Student: The target is the DUF2283 domain-containing protein from a Candidatus Pacearchaeota archaeon: MNGPIDIHYDPEGDLLEILFKESPSDGYSEEIEPGVFIHRSEEDNEIYGIGIISFRKRPQVLKEILNRVNVDLPLDIIGR

The starting nanobody, numbered sequentially, is: QVQLQESGGGLVQAGGSLRLSCAASGSTFSILIMGWYRQAPGKEREFVAGILLESLPKYADSVKGRFTISRDNDTVYLQMNSLKPEDTAVYYCAASTNNSISPEPVGDYWGQGTQVTVSS

Folding the sequences together gives this model.
């Protein structure tokens, strides 16, 4: 499933947030490690996003969590 | 607004190396993805490499293992090793800002391009 992907980085909070699909109204966040979150729909438990707090202190975590949730984040979408 | 300025292109013999740089200026706090595309004469522009923030590089299969992308704040680099004549192209720096929810392209800004020519 490759719907629109939304990537946000808040430099003030050092928060990286990636949504793989539109946020559901029943979404919740599961902290799987300190400051690392998976966002799920409560009804079907499908993952719709991830969050990482203090991202610049541990940038390798992004690759790790993307592998864990089995998502390949395409970066070849500039200029399409 | 963001402006991108490439440098480092030139003429090099096959097997050689070249390092491209692209400096971003303007409202750069919002730049999320930076990358490189290339266009050879008579061909469509193609993705070469991209990087999310400073952390997640991605490469086209044709350059994997030979090219390395890196980013230091508002400057992105492309180290090109083991160059082949087939790598001859104009190389364009590209940048995408925060917030792309649309299926439309995420890259909003392009450099003017720098010529890379690899002679046999």
């Amino acid at each position: 499933m490759n719907g629109p992907i939304d990537i946000h980085y808040d430099p003030e909070g050092d928060l990286l947030e990636i949504l793989f699909k539109e946020s559901p109204s029943d979404g919740y966040s599961e902290e799987i490690e300190p400051g690392v979150f998976i966002h799920r729909s409560e009804e079907d438990n499908e993952i719709y996003g991830i969050g990482i707090i203090s991202f610049r202190k541990r940038p390798q975590v992004l690759k790790e969590i993307l592998n864990r949730v089995n998502v390949d984040l395409p970066l070849d979408i500039i200029g399409r | 607004q963001v402006q991108l300025q490439e440098s480092g292109g030139g003429l090099v013999q096959a097997g050689g190396s070249l390092r491209l740089s692209c400096a971003a200026s303007g409202s750069t706090f919002s730049i999320l993805i930076m990358g490189w595309y290339r266009q050879a004469p008579g061909k469509e522009r193609e993705f070469v490499a991209g990087i999310l923030l400073e952390s997640l590089p991605k490469y086209a299969d044709s350059v994997k293992g030979r090219f390395t992308i890196s980013r230091d704040n508002d400057t992105v680099y492309l180290q090109m090793n083991s160059l082949k004549p087939e790598d001859t192209a104009v190389y364009y720096c590209a940048a995408s800002t925060n917030n792309s929810i649309s299926p439309e392209p995420v890259g909003d800004y392009w450099g003017q391009g720098t010529q890379v020519t690899v002679s046999s």

Tutor: All structures and outcomes here are computed, not measured, with each effect judged by comparing predicted interfaces.

Student: What does L52V+S96G do? The binder's L52 in CDR2 packs against target I7 and L75, and S96 in CDR3 against target I78.

Tutor: The modelled interface deteriorates, and no reliable pose emerges. Both substitutions shorten side chains, which may leave hydrophobic surface uncovered.

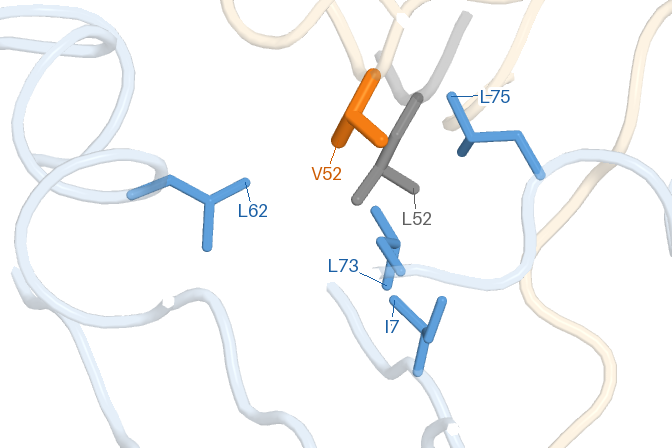
L52V near target I7, L62, L73 and L75, with the old side chain gray, the new one orange and target residues blue. The close-ups each come from a single predicted structure, whose polar contacts are dashed; only those that persist from model to model count as bonds in the text.

Student: And I33P+L53F? I33 in CDR1 touches target L75, while L53 in CDR2 meets target Y9 and F55.

Tutor: Predicted binding is much weaker, with the placement uncertain. Proline lacks a backbone NH and could distort CDR1, though the phenylalanine may also contribute.

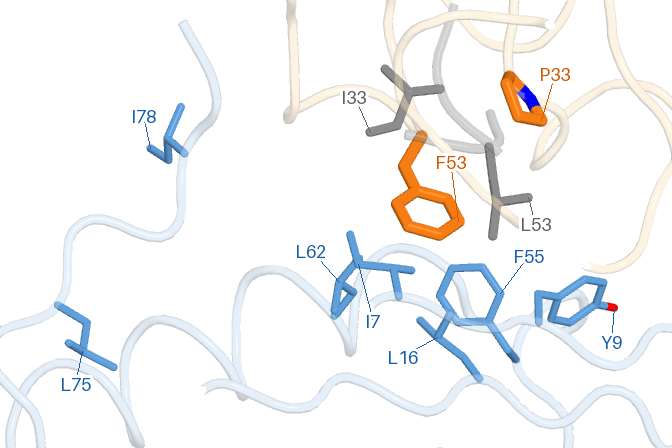
I33P+L53F amid target I7, Y9, F55 and L75.

Student: What about A95V+G107T in CDR3? A95 grazes target I78, and G107 has no lasting contact.

Tutor: The prediction is essentially unchanged. V95 and T107 remain peripheral, which probably explains the tolerance, although binder S55 gains a hydrogen bond to the target's P59 backbone.

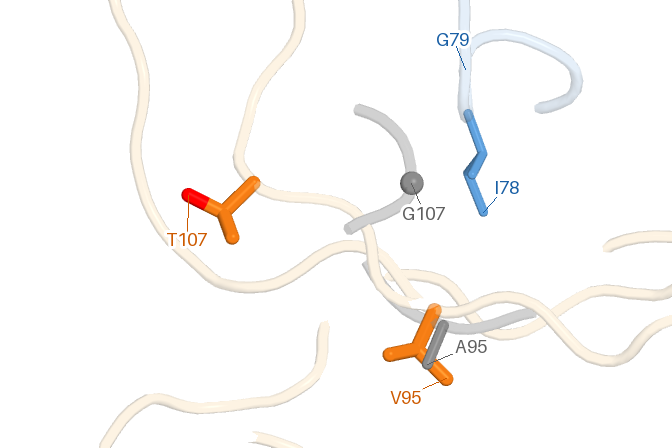
A95V+G107T beside target I78 and G79.

Student: Next is L32N+N98Y. L32 in CDR1 rests on target I7, and N98 in CDR3 hydrogen-bonds to the target's Y9 backbone.

Tutor: Predicted binding stays about level. N32 keeps the packing and adds a hydrogen bond to the target's I7 backbone, while Y98 loses steady contact. The gain and loss may cancel.

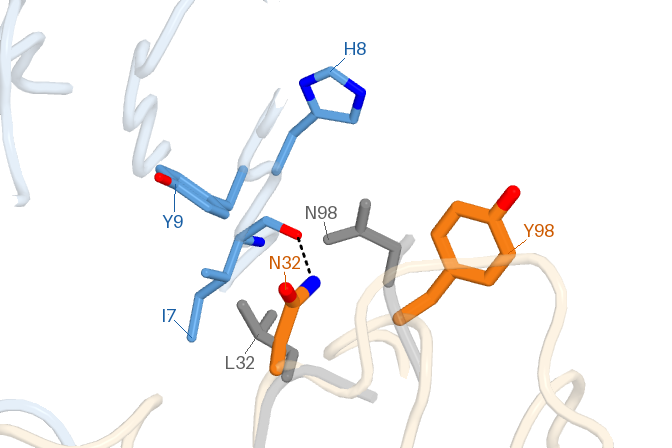
L32N+N98Y along target I7, H8 and Y9.

Student: How does G50A+L53W fare in CDR2? G50 hardly reaches target L75, and L53 lies against target Y9 and F55.

Tutor: The modelled interface improves, making this the parent. A50 packs against target L75, while W53 covers target F55 and R56 and hydrogen-bonds to the R56 backbone. The backbones of binder F29 and I31 also bond to that arginine, though binder E54 loses its salt bridge to it. Tryptophan's broad ring and NH donor plausibly suit this helix, but the credit belongs to the pair.

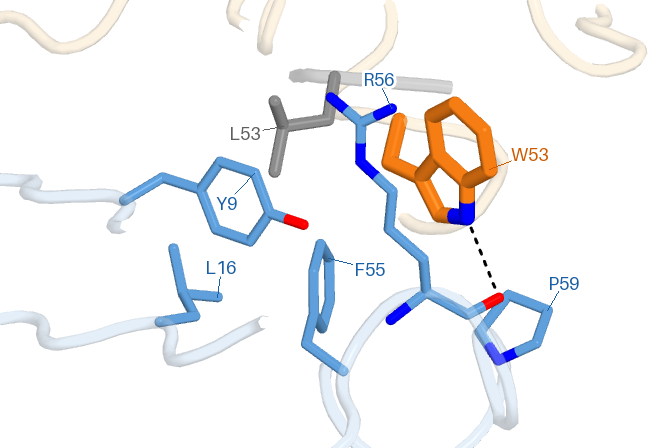
L53W near target Y9, F55, R56 and P59.

Student: Then I31W+L32P in CDR1? I31 has that backbone bond to target R56, and L32 now contacts target Y9 and L16.

Tutor: This is predicted to impair binding. W31 makes no stable contact, P32 only brushes target I7, and binder F29 also loses its bond to target R56. The bulky ring or rigid proline probably reshapes the loop.

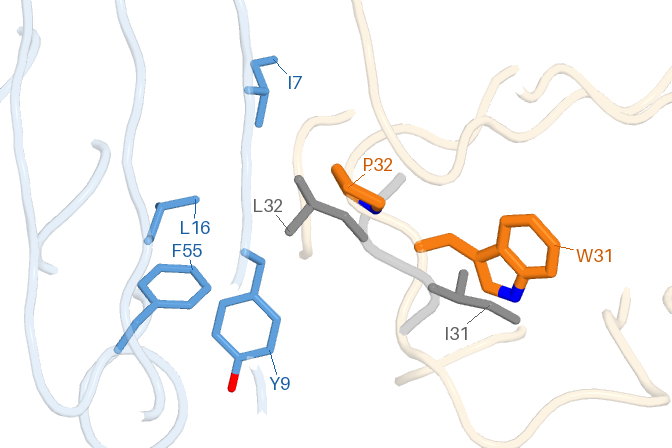
I31W+L32P near target I7, Y9, L16 and F55.

Student: What happens with F29S+N99F? F29 in CDR1 bonds through its backbone to target R56, and N99 in CDR3 pairs backbone to backbone with target I7.

Tutor: Predicted binding is stronger, and both substitutions carry forward. The backbone bonds survive, and F99 adds packing against target I7 and I77. Covering those greasy side chains may outweigh the contacts lost at binder L56, K58 and S96, although S29 could help too.

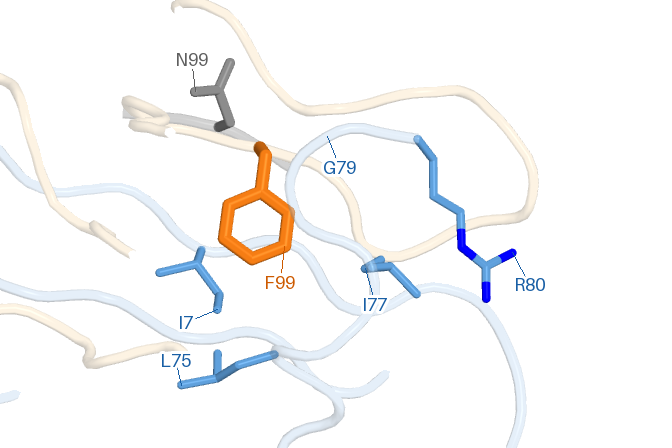
N99F near target I7, L75 and I77.

Student: And L52F+P105V? L52 now sits among target F55, L62 and L75, while P105 in CDR3 skims target R80.

Tutor: The variant is far less likely to bind, by the model. F52 additionally reaches target I7, L16 and L73, and V105 meets target I77, but binder S55 loses its packing on target F55 and L62. Despite the added contacts, the ring may crowd the site, or losing proline may loosen CDR3.

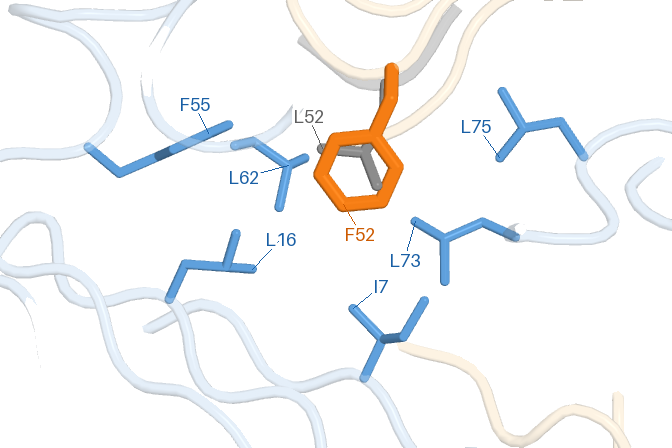
L52F among target I7, L16, F55, L62, L73 and L75.

Student: What of L32E+S96D? L32 contacts target I7, Y9 and L16, and S96 lightly touches target I78.

Tutor: Predicted binding is far weaker, and the model cannot settle on a pose. Both carboxylates would face hydrophobic residues, where shedding water is probably costly.

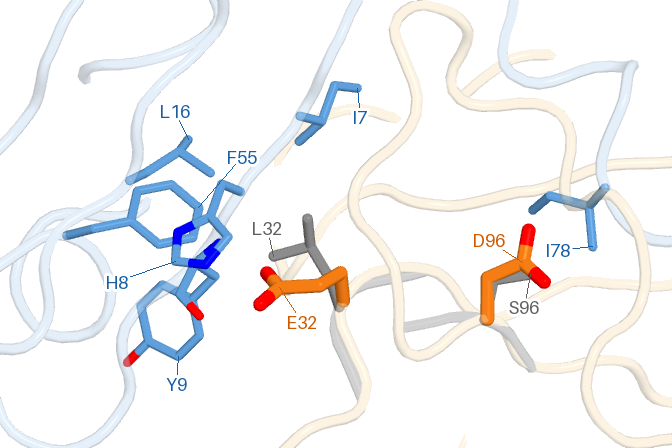
L32E+S96D laid onto the parent's pose, near target I7, Y9, L16 and I78.

Student: Next comes A50Y+W53V. A50 now only grazes target L75 and I78, while W53 holds target F55 and R56.

Tutor: The modelled interface deteriorates sharply, leaving no dependable pose. Tyrosine may be too large for position 50, and valine can supply neither tryptophan's surface nor its side-chain hydrogen bond.

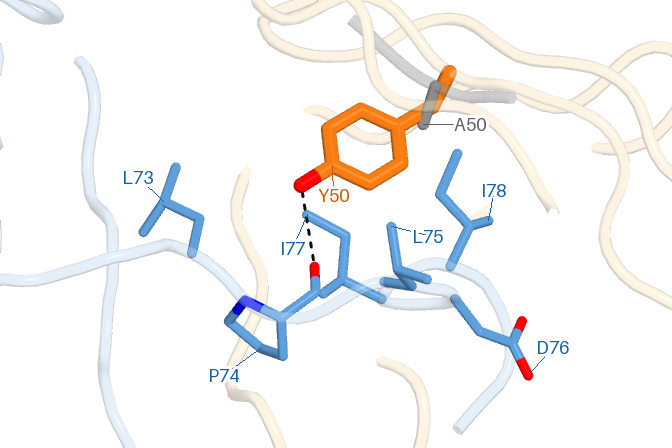
A50Y beside target L73 through I78.

Student: How about I33V+G107S? I33 now lies against target I78, and G107 still has no steady partner.

Tutor: By the model, binding is less likely. V33 touches target L75 and I78, S107 stays clear, and binder K58 gains a salt bridge to target D76. However, binder W53 loses its hydrogen bond and S55 its packing. The local contacts do not explain those more distant losses.

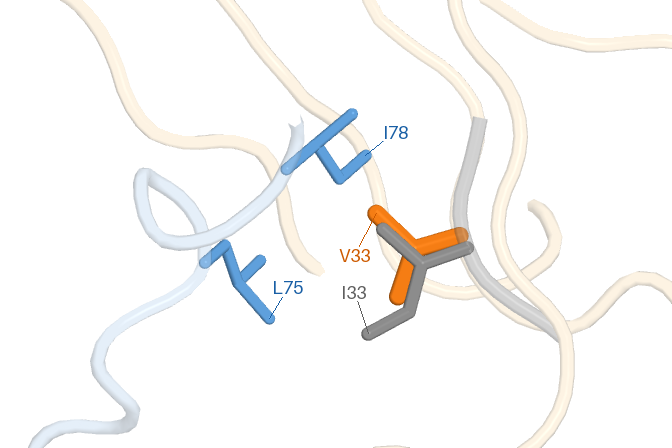
I33V beside target L75 and I78.

Student: What does W53G+F99L do? W53 engages target F55 and R56, and F99 packs against target I7 and I77.

Tutor: It is predicted to impair binding severely. G53 scarcely reaches target F55, and L99 keeps its contacts with target I7 but loses I77. Binder I31 and S55 lose contacts too, suggesting that the rings help support the surrounding interface.

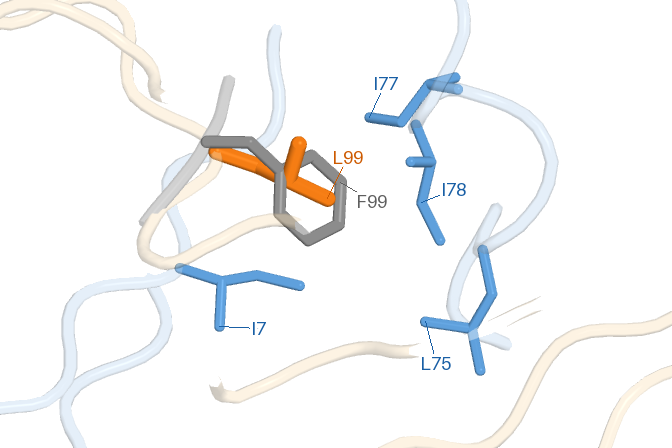
F99L near target I7, L75, I77 and I78.

Student: And F99L+I101L? F99 touches target I7 and I77. I101, also in CDR3, pairs with the target's I5 backbone and packs against its I5, P74 and I77.

Tutor: Predicted binding is weaker. Neither leucine reaches target I77, and L101 retains only its packing on target I5. Side-chain shape seems to matter as well as hydrophobicity, and β-branched isoleucine may better support strand pairing.

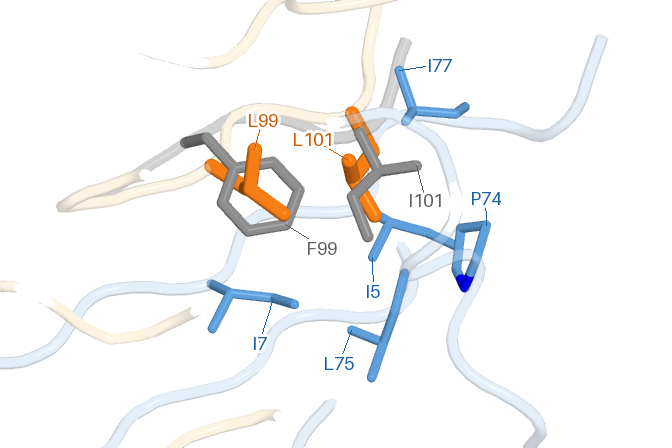
F99L+I101L near target I5, I7, P74 and I77.

Student: What about W53G+S100V? W53 covers target F55 and R56, while S100 in CDR3 just brushes target P4, I5 and D6.

Tutor: Binding becomes much less likely, by the model, with no trustworthy pose. Losing tryptophan is the likelier cause, given its larger role at the interface, but valine's effect is not isolated.

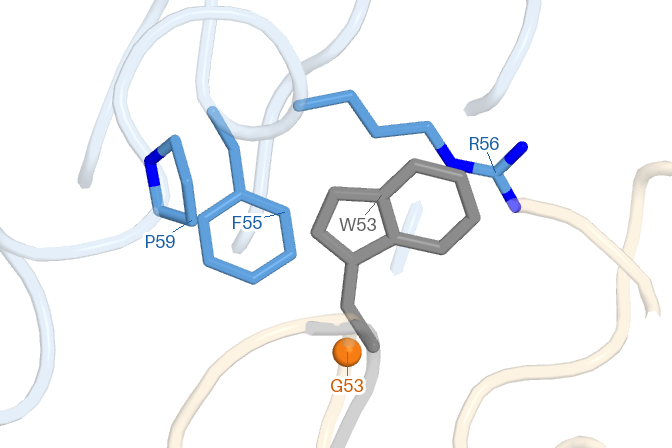
W53G laid onto the parent's pose, near target F55, R56 and P59.

Student: Then L32K+L52N? L32 meets target I7, Y9 and L16, and L52 meets target F55, L62 and L75.

Tutor: The modelled interface deteriorates greatly, and the binder has no clear placement. A charge and an amide probably suit these nonpolar surroundings poorly. Position 52 may need leucine's size as well as its hydrophobicity, since variants with valine and phenylalanine also lose ground.

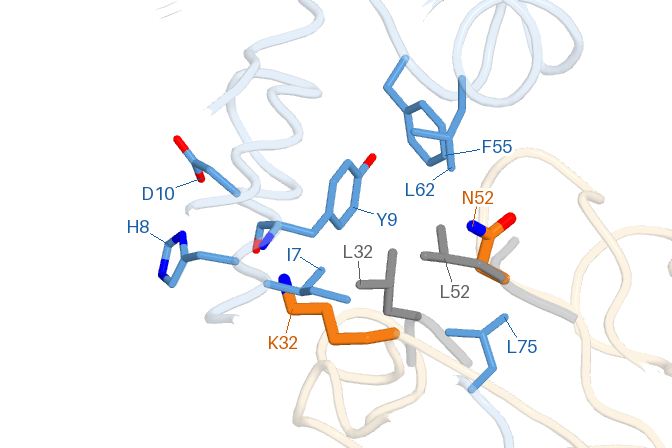
L32K+L52N laid onto the parent's pose, near target I7, Y9, F55, L62 and L75.

Student: How does I31L+K58D fare? I31 bonds through its backbone to target R56. K58 in CDR2 forms a salt bridge with target D72 and packs against target L75.

Tutor: Predicted binding is much stronger, so this becomes the parent. L31 keeps the backbone bond. D58 gives up the salt bridge but packs against target P74 and L75 and hydrogen-bonds to the L75 backbone. Binder Y37 gains a hydrogen bond to target D76, I33 reaches target I77, and S96 regains target I78. The shorter aspartate may let this target loop settle closer despite the acidic residues nearby, though L31 may share the credit.

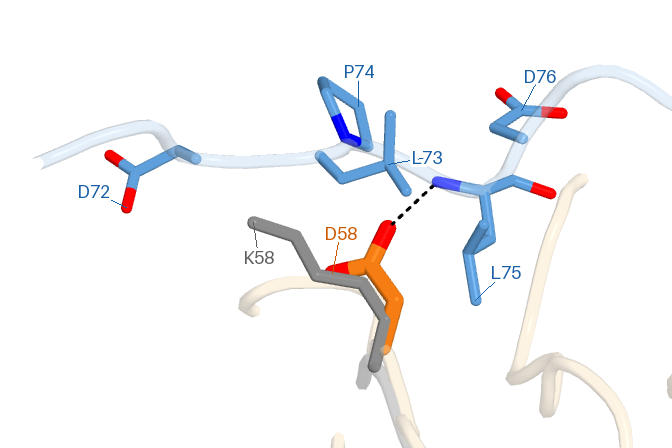
K58D beside target D72 through D76.

Student: What does W53G+F99L do in this parent? W53 still holds target F55 and R56. F99 packs against target I7 and I77, and now pairs with the target's Y9 backbone.

Tutor: The modelled interface deteriorates heavily, and the pose shifts. G53 only grazes target R56, while L99 touches target I7 and L16 without the backbone pairing. Binder L31 loses its bond to target R56, and Y37 its bond to target D76. The parent's gains apparently cannot make up for losing both rings.

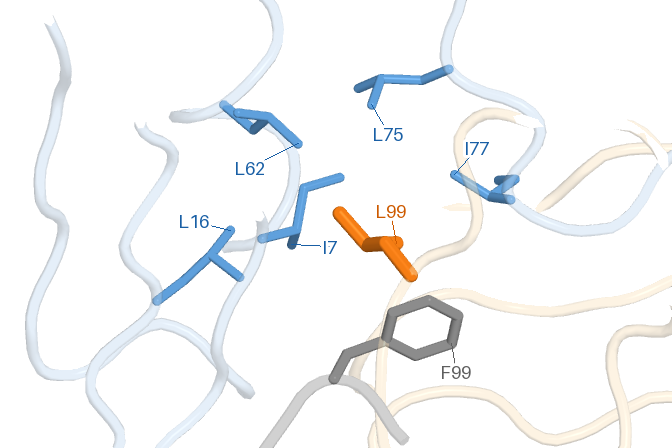
F99L near target I7, L16 and I77, with the old binder laid onto the new pose.

Student: Which design is best overall?

Tutor: The one combining F29S+I31L+G50A+L53W+K58D+N99F. Its interface is confidently modelled, and predicted binding is far stronger than at the start: QVQLQESGGGLVQAGGSLRLSCAASGSTSSLLIMGWYRQAPGKEREFVAAILWESLPDYADSVKGRFTISRDNDTVYLQMNSLKPEDTAVYYCAASTNFSISPEPVGDYWGQGTQVTVSS

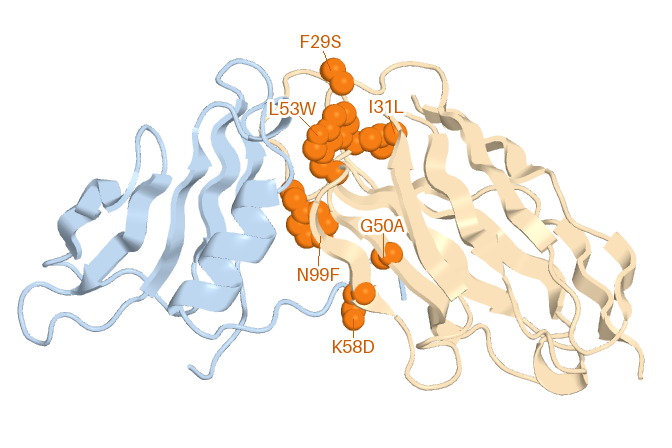
The whole final complex, with the target pale blue, the binder pale orange and side chains that differ from the start as orange spheres.

Student: So what does this target want from a binder?

Tutor: The predictions favor hydrophobic packing framed by hydrogen bonds to the backbone. At the target's helical face, they favor tryptophan at binder position 53 against target F55 and R56, and leucine at 52 against target F55, L62 and L75. Binder S55 and L56 extend that patch, and the binder's backbone at 29 and 31 bonds to target R56.

Along the target's P74 to G79 loop, they favor a small residue at binder 50, isoleucine at 33, and aspartate at 58 in combination with L31. Binder framework residues Y37, F47 and W110, never varied, also pack against this loop. In CDR3, they favor phenylalanine at 99 to cover target I7 and I77, and isoleucine at 101, with both backbones pairing with target Y9.

They disfavor variants with proline at binder 32 or 33, charge at 32 or 96, bulk at 50, a replacement for L52, or smaller side chains at 53 and 99. Because every substitution comes paired with another, these preferences for individual positions remain inferences.